# Designing a minibinder for shikimate kinase

The target is shikimate kinase from the Parcubacteria group.

Target sequence: MKKSILVTGIAGSGKSTVCRELNKLGYRAHDIEDIRGLFRMLDEKTSKVFKGYNNDHLGKVRRGRWICNIKRLQKFIKSENNPLVFYCGTASNMDEVIPLFDLVVLLKSSPKVLRQRLSSRKPGNFGRTKEVQDWILSWKDRSEKTKGKMGAIVIDADGRPKEVAKNIIKIATAKN

Starting binder: SYIKRQIKKAKKEIKNSPNFTPEERRFMFRMLRSLMKMAKEAEEDDDDSEDLKAIKRFLKRLKKAVKDYSSSDSQ

Modelled complex:
């Protein structure tokens, strides 16, 4: 039976690094935010592509919506023939994304580790500034709690990415 | 249909539970609306039995999570 696993989490939780570790361990894993044409940054006010979007500007970050194209994601999942596939990423429209998957794993990082990881990103990347980090932390717990209440399996992501990936594999391959 | 009935039951259980905030309820209702849309599209396409099975599996997991949280989160 084919099994499609969403590996998600807040920016700075290590989704991309864990995706690479899953691949290194011999599993099929996709960083879906890197798939060309699958995501767009939309302006919440206009619902159009956000011209002038800027990761360093809190007002624009709050107004931006990182939207996954659901039809394209469905087709991408359907085209996979491997019996176990991981899909790593997050979206503003998670209510549309989550139902596409057999299992949802939520990578949870402590505030300290999250700030460390975001601060080490290249200038201009999402979450690099303290102002944006403060904003993320203002809603992090509520977001993670909501996903847990819906059945997402929460994994501690503060540890080494290889160990986090091994834990994900244990969950994905567990019977019952 | 079966999926439609199960979505309605899940919605009612979520609406009536004291264990969800209004924000959590809105997110779950949007998710159920997405499921309903997926189910209608799968029924129209006729080569969709895997899509319908996936929807049923997700609904089963969601209903279990809602029930388990209501039981385990009594403090």

All structures and outcomes here are computed, not measured, with each effect judged by comparing predicted interfaces.

## 1. Variant E41L

Problem: Glu41, in the binder's helix 2, forms a salt bridge with target Lys71. What does E41L do?

Solution: Predicted binding is about the same, so the starting design remains the incumbent, the best so far. Leu41 makes no lasting target contact, which suggests the bridge is dispensable.

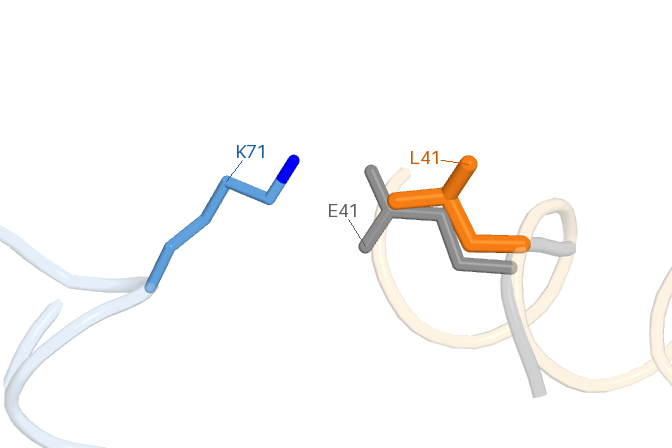
E41L beside target Lys71, with the old side chain gray, the new one orange and the target blue. In every panel, a dashed line is a polar contact in that particular model; a bond that most other predictions lack is treated as absent in the text.

## 2. Variant E23H, E24L, Y69D

Problem: In binder helix 2, Glu23 pairs with target Arg142, while Glu24 touches target Thr146 and pairs with Lys149. Tyr69, in binder helix 3, also touches that lysine. How do E23H, E24L and Y69D fare together?

Solution: The variant is a far poorer predicted binder and is dropped. It cannot be placed reliably on the target. Disrupting the contacts around target Lys149 is a possible cause.

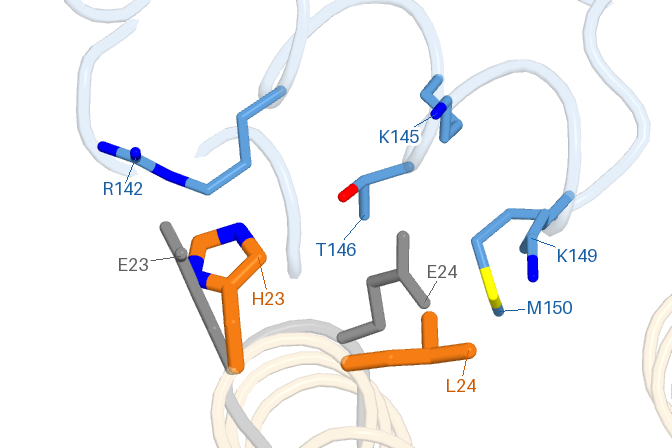
E24L and E23H with target Arg142, Thr146 and Lys149.

## 3. Variant M38Y

Problem: Met38, in binder helix 2, rests against target Pro99 and Leu100. What follows from M38Y?

Solution: This is a better predicted binder and becomes the incumbent. Tyr38 keeps those contacts, reaches target Ile70 and hydrogen-bonds to the backbone of Glu96. Binder Ser34 also gains a hydrogen bond to the backbone of target Asp95. Tyrosine probably suits this spot by covering more nonpolar surface while offering a hydroxyl.

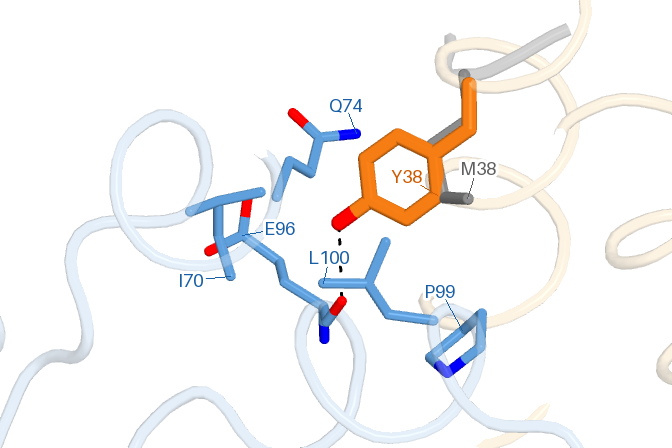
M38Y among target Ile70, Glu96, Pro99 and Leu100.

## 4. Variant F27M, Y38F, L62G

Problem: Phe27, in binder helix 2, lies against target Met94, Asp95, Ile98, Thr146 and Lys147. Leu62, in binder helix 3, meets target Met150. What if F27M and L62G accompany Y38F, which removes the hydroxyl near target Glu96?

Solution: A much poorer predicted binder results, and the incumbent stays. No dependable binding arrangement emerges. Lost nonpolar bulk or a helix loosened by glycine could be responsible, but the mutations cannot be separated.

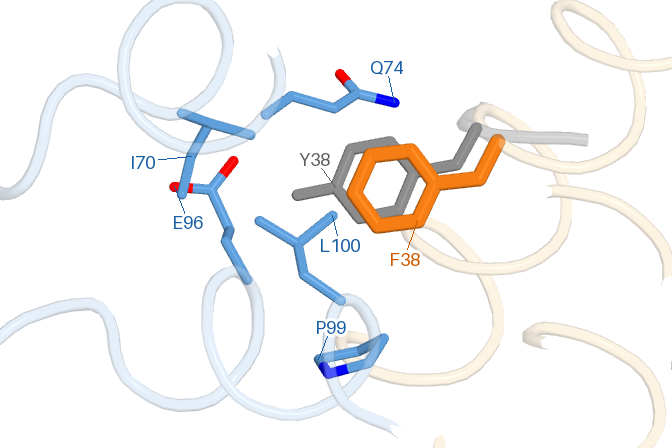
Y38F with target Ile70, Glu96, Pro99 and Leu100.

## 5. Variant M28K

Problem: Met28, in binder helix 2, contacts target Lys149 and Met150. What is the effect of M28K?

Solution: This mutation alone makes a far poorer predicted binder, which is discarded. Its position on the target is uncertain. A positive charge is probably unwelcome beside the target's positive Lys149 and nonpolar Met150.

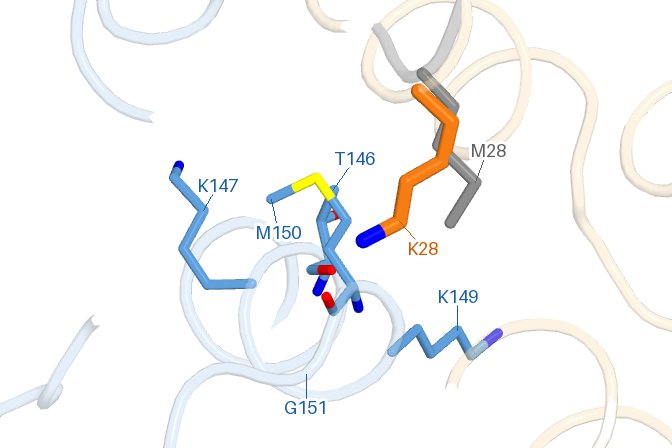
M28K overlaid on the incumbent's pose, near target Lys149 and Met150.

## 6. Variant L62F

Problem: Binder Leu62 leans on target Met150. Does the larger side chain of L62F matter?

Solution: The variant is a comparable predicted binder, so leucine stays. Phe62 meets the same methionine, and its ring apparently adds little.

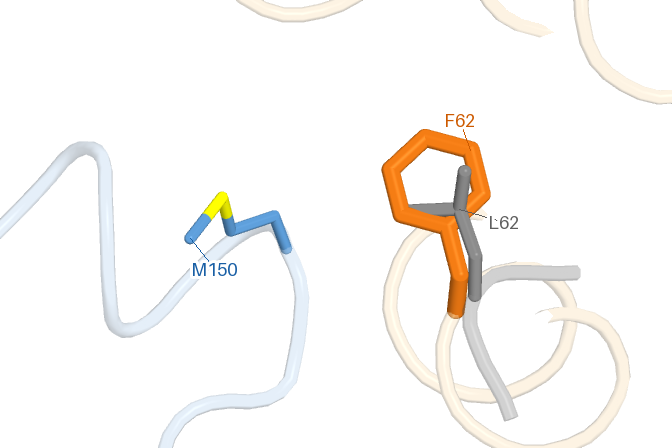
L62F next to target Met150.

## 7. Variant E23Q

Problem: Binder Glu23 makes a salt bridge with target Arg142. What happens when E23Q removes its charge?

Solution: Predicted binding hardly moves, and the incumbent holds. Gln23 touches the arginine and hydrogen-bonds to it, so a negative charge seems unnecessary here.

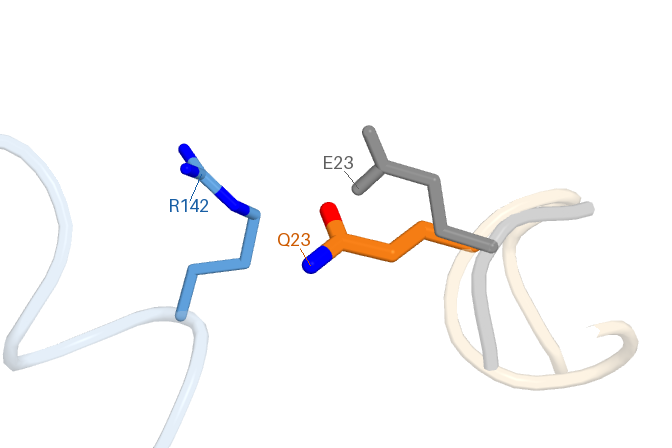
E23Q beside target Arg142.

## 8. Variant F27Y

Problem: Binder Phe27 sits among target Met94, Asp95, Ile98, Thr146 and Lys147. How does the added hydroxyl of F27Y fare?

Solution: It gives a poorer predicted binder, so phenylalanine stays. Tyr27 hydrogen-bonds to the backbone of target Asp95 and touches Thr146 and Met150, but loses Met94, Ile98 and Lys147. Accommodating the hydroxyl likely draws the ring out of its nonpolar seat.

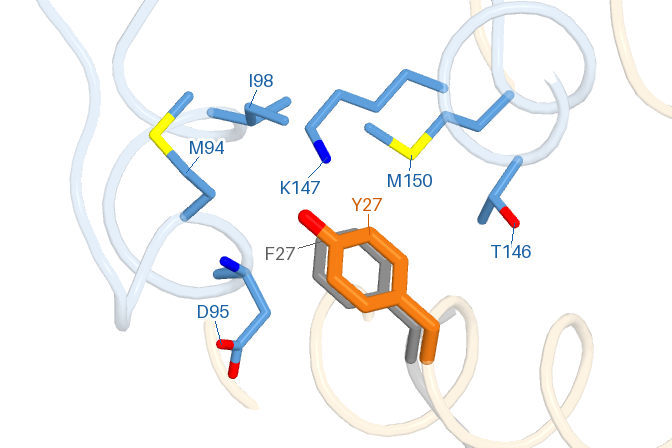
F27Y amid target Met94, Asp95, Ile98, Thr146, Lys147 and Met150.

## 9. Variant M28G, A54Q, R61H

Problem: Binder Met28 contacts target Lys149 and Met150. In binder helix 3, Ala54 grazes target Asp102, and Arg61 grazes target Asp102, Leu103 and Ile153. What do M28G, A54Q and R61H do together?

Solution: The variant is a better predicted binder, and all three mutations enter the incumbent. Gln54 hydrogen-bonds to the target backbone at Pro99 and Phe101 and lies along Leu100 to Asp102. Binder His61 settles against target Leu103, and binder Arg57 bonds to the backbone of target Lys2.

Binder Gly28 only brushes target Met150, which gains binder Ile14 and Phe20 as neighbors and loses Ala65. The new backbone bonds may explain the gain, though no mutation is tested alone.

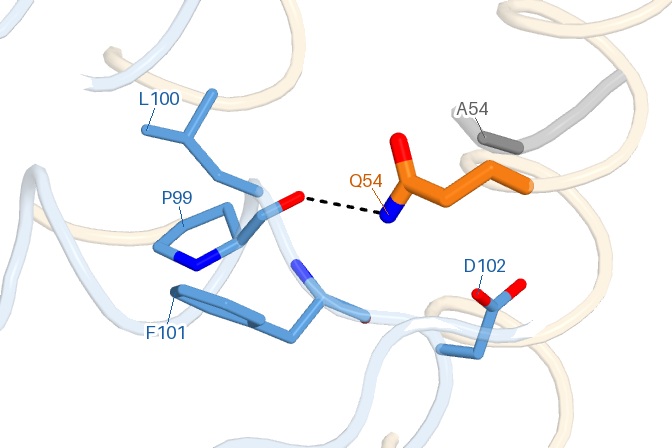
A54Q alongside target Pro99, Leu100, Phe101 and Asp102.

## 10. Variant E24L, F27H, Y69W

Problem: Binder Glu24 and Tyr69 contact target Lys149, while binder Phe27 covers the patch around target Ile98. What comes of E24L, F27H and Y69W?

Solution: Together they make a far poorer predicted binder and are not kept. The modelled complex is too uncertain to read. Plausible causes include the lost salt bridge to target Lys149 and a polar histidine on a nonpolar patch.

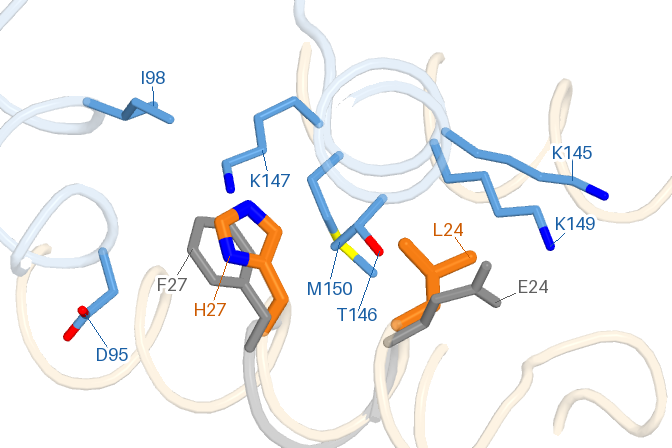
F27H and E24L overlaid on the incumbent's pose, with target Ile98, Thr146 and Lys149.

## 11. Variant L35A

Problem: Leu35, in binder helix 2, lies against target Pro99. What does trimming it with L35A do?

Solution: The predicted binder is neither better nor poorer, and leucine remains. Ala35 scarcely reaches the proline, suggesting that neighboring binder residues cover it adequately.

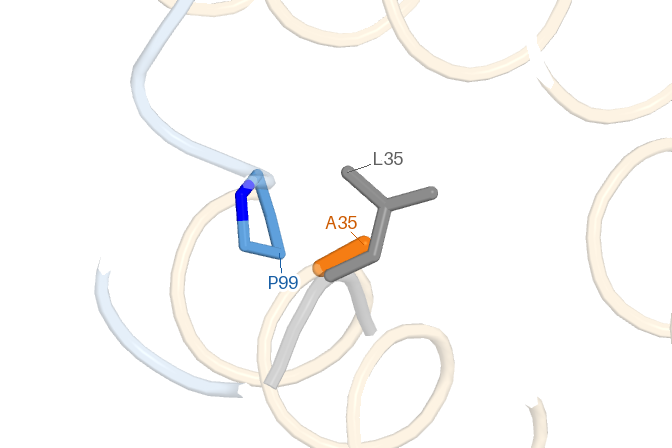
L35A beside target Pro99.

## 12. Variant E23M, F58K, A65F

Problem: Binder Glu23 pairs with target Arg142. In binder helix 3, Phe58 contacts target Ile98 and Pro99, and Ala65 skims target Gly148 to Gly151. How do E23M, F58K and A65F fare?

Solution: The incumbent stays, as this is a much poorer predicted binder. No trustworthy placement is found. Lysine facing a nonpolar surface is a likely problem, although crowding by binder Phe65 could contribute.

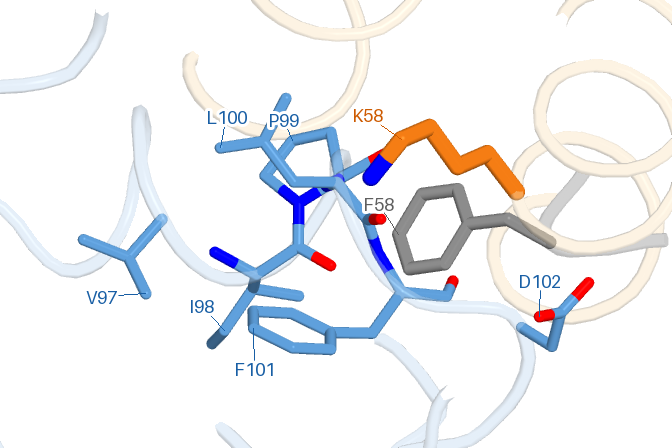
F58K overlaid on the incumbent's pose, near target Ile98 and Pro99.

## 13. Variant E50D

Problem: Glu50, in binder helix 3, lightly touches target Met1 and Lys2. Does shortening it with E50D matter?

Solution: Predicted binding is essentially unchanged, and the mutation is left behind. Asp50 has no persistent target contact, as might be expected of a peripheral position.

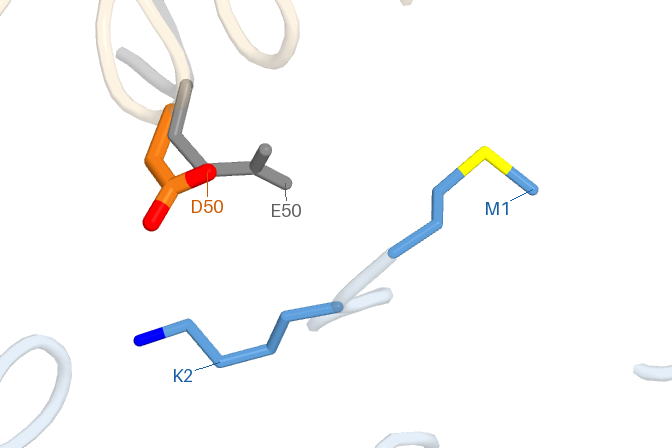
E50D near target Met1 and Lys2.

## 14. Variant S34Q, L62Y, V66F

Problem: Ser34, in binder helix 2, bonds to the backbone of target Asp95. In binder helix 3, Leu62 contacts target Met150, and Val66 grazes target Lys149 and Met150. What do S34Q, L62Y and V66F do?

Solution: This variant is a far poorer predicted binder and is set aside. Gln34 trades the backbone bond for contact with target Glu96. Binder Tyr62 still meets target Met150, and binder Phe66 finds no stable target partner. These modest changes do not explain so large a drop.

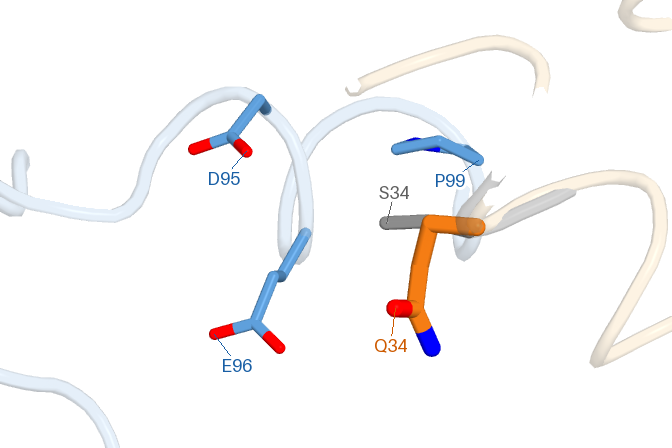
S34Q with target Asp95, Glu96 and Pro99.

## 15. Variant E23K, E41H, D45E

Problem: Binder Glu23 and Glu41 pair with target Arg142 and Lys71, respectively. Asp45, in a binder loop, brushes target Lys78. What follows from E23K, E41H and D45E?

Solution: The result is a similar predicted binder, leaving the incumbent in place. Lys23 sits near the like charge of target Arg142, while binder His41 and Glu45 hold no steady contact. Those salt bridges appear to contribute little.

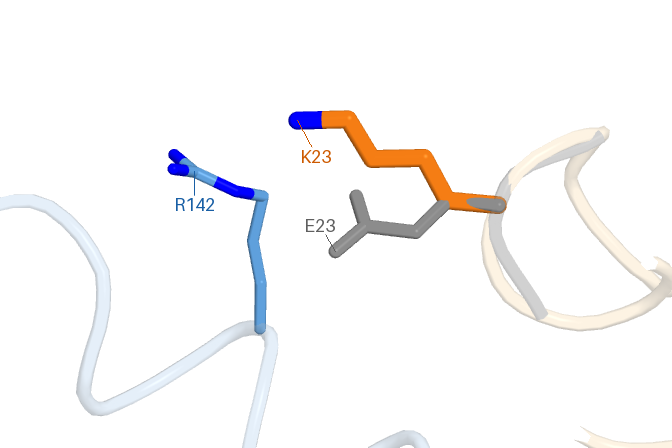
E23K beside target Arg142.

## 16. Variant G28L, E41D, D45N

Problem: Binder Gly28 and Asp45 just reach target Met150 and Lys78, respectively, and binder Glu41 pairs with target Lys71. How do G28L, E41D and D45N fare?

Solution: Predicted binding stays about level, and none is kept. Asp41 only grazes target Lys71, and binder Asn45 has no lasting contact. Target Met150 gains binder Leu28, Phe58 and Ala65 but loses Ile14, Phe20 and Phe27, perhaps an even exchange.

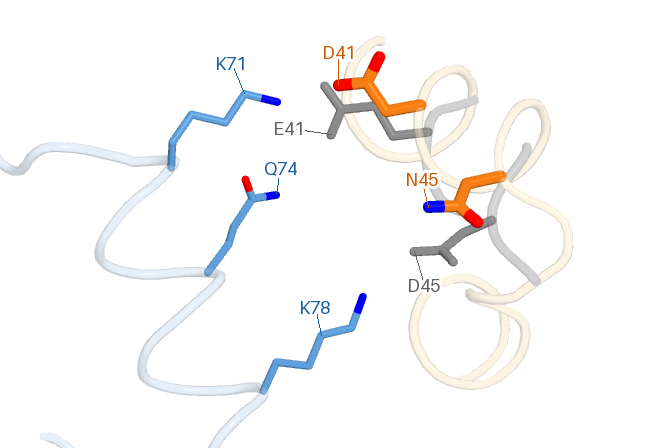
E41D and D45N with target Lys71, Gln74 and Lys78.

## 17. Variant S34A

Problem: Binder Ser34 hydrogen-bonds to the backbone of target Asp95. What happens when S34A removes its hydroxyl?

Solution: The variant is a roughly equal predicted binder, so serine stays. Ala34 rests against target Glu96. The bond seems expendable, so its loss alone is unlikely to explain variant 14.

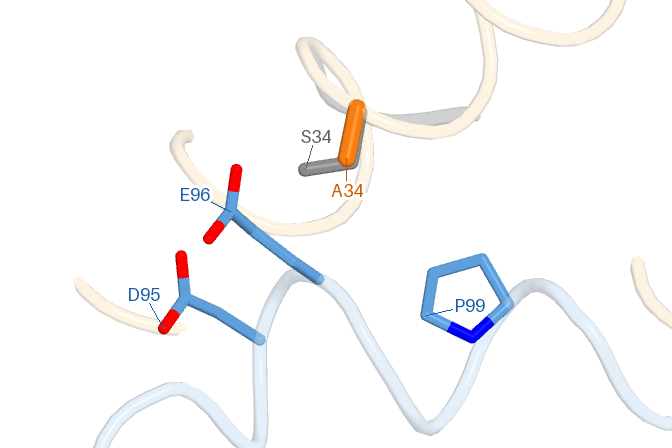
S34A with target Asp95, Glu96 and Pro99.

## What this target wants from a binder

The best design is variant 9, carrying M28G, M38Y, A54Q and R61H. It is a far better predicted binder than the start, with a confidently modelled interface.

Final sequence: SYIKRQIKKAKKEIKNSPNFTPEERRFGFRMLRSLMKYAKEAEEDDDDSEDLKQIKRFLKHLKKAVKDYSSSDSQ

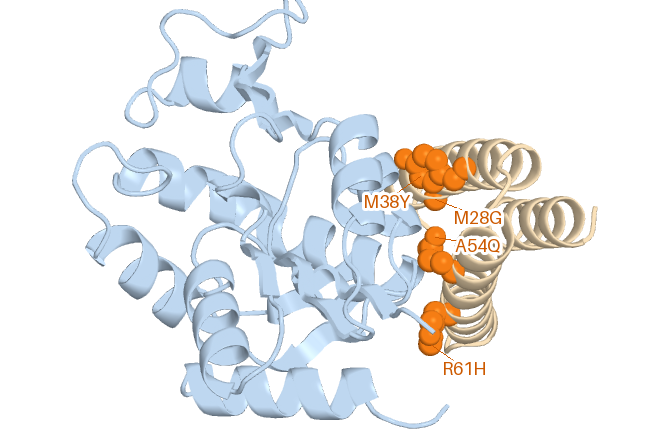
The final complex, with the target pale blue, the binder pale orange and side chains that differ from the start as orange spheres.

The predictions favor a nonpolar binder face, formed by Phe27, Met31, Phe58 and Leu62, over target Ile98, Pro99 and Met150. Binder position 27 prefers phenylalanine to tyrosine, while 62 accepts leucine or phenylalanine. Beside this core, they favor side chains that both pack and hydrogen-bond to the target backbone: Tyr38 and probably Gln54, tested only with Gly28 and His61.

Binder Glu24 and Tyr69 seem worth keeping against target Lys149, although that evidence comes from combined mutations. Binder positions 23, 35, 41, 45 and 50 look tolerant, and 34 accepts alanine. The predictions argue against lysine at binder position 28, where methionine, glycine and leucine are accommodated, and less certainly against a charge at 58.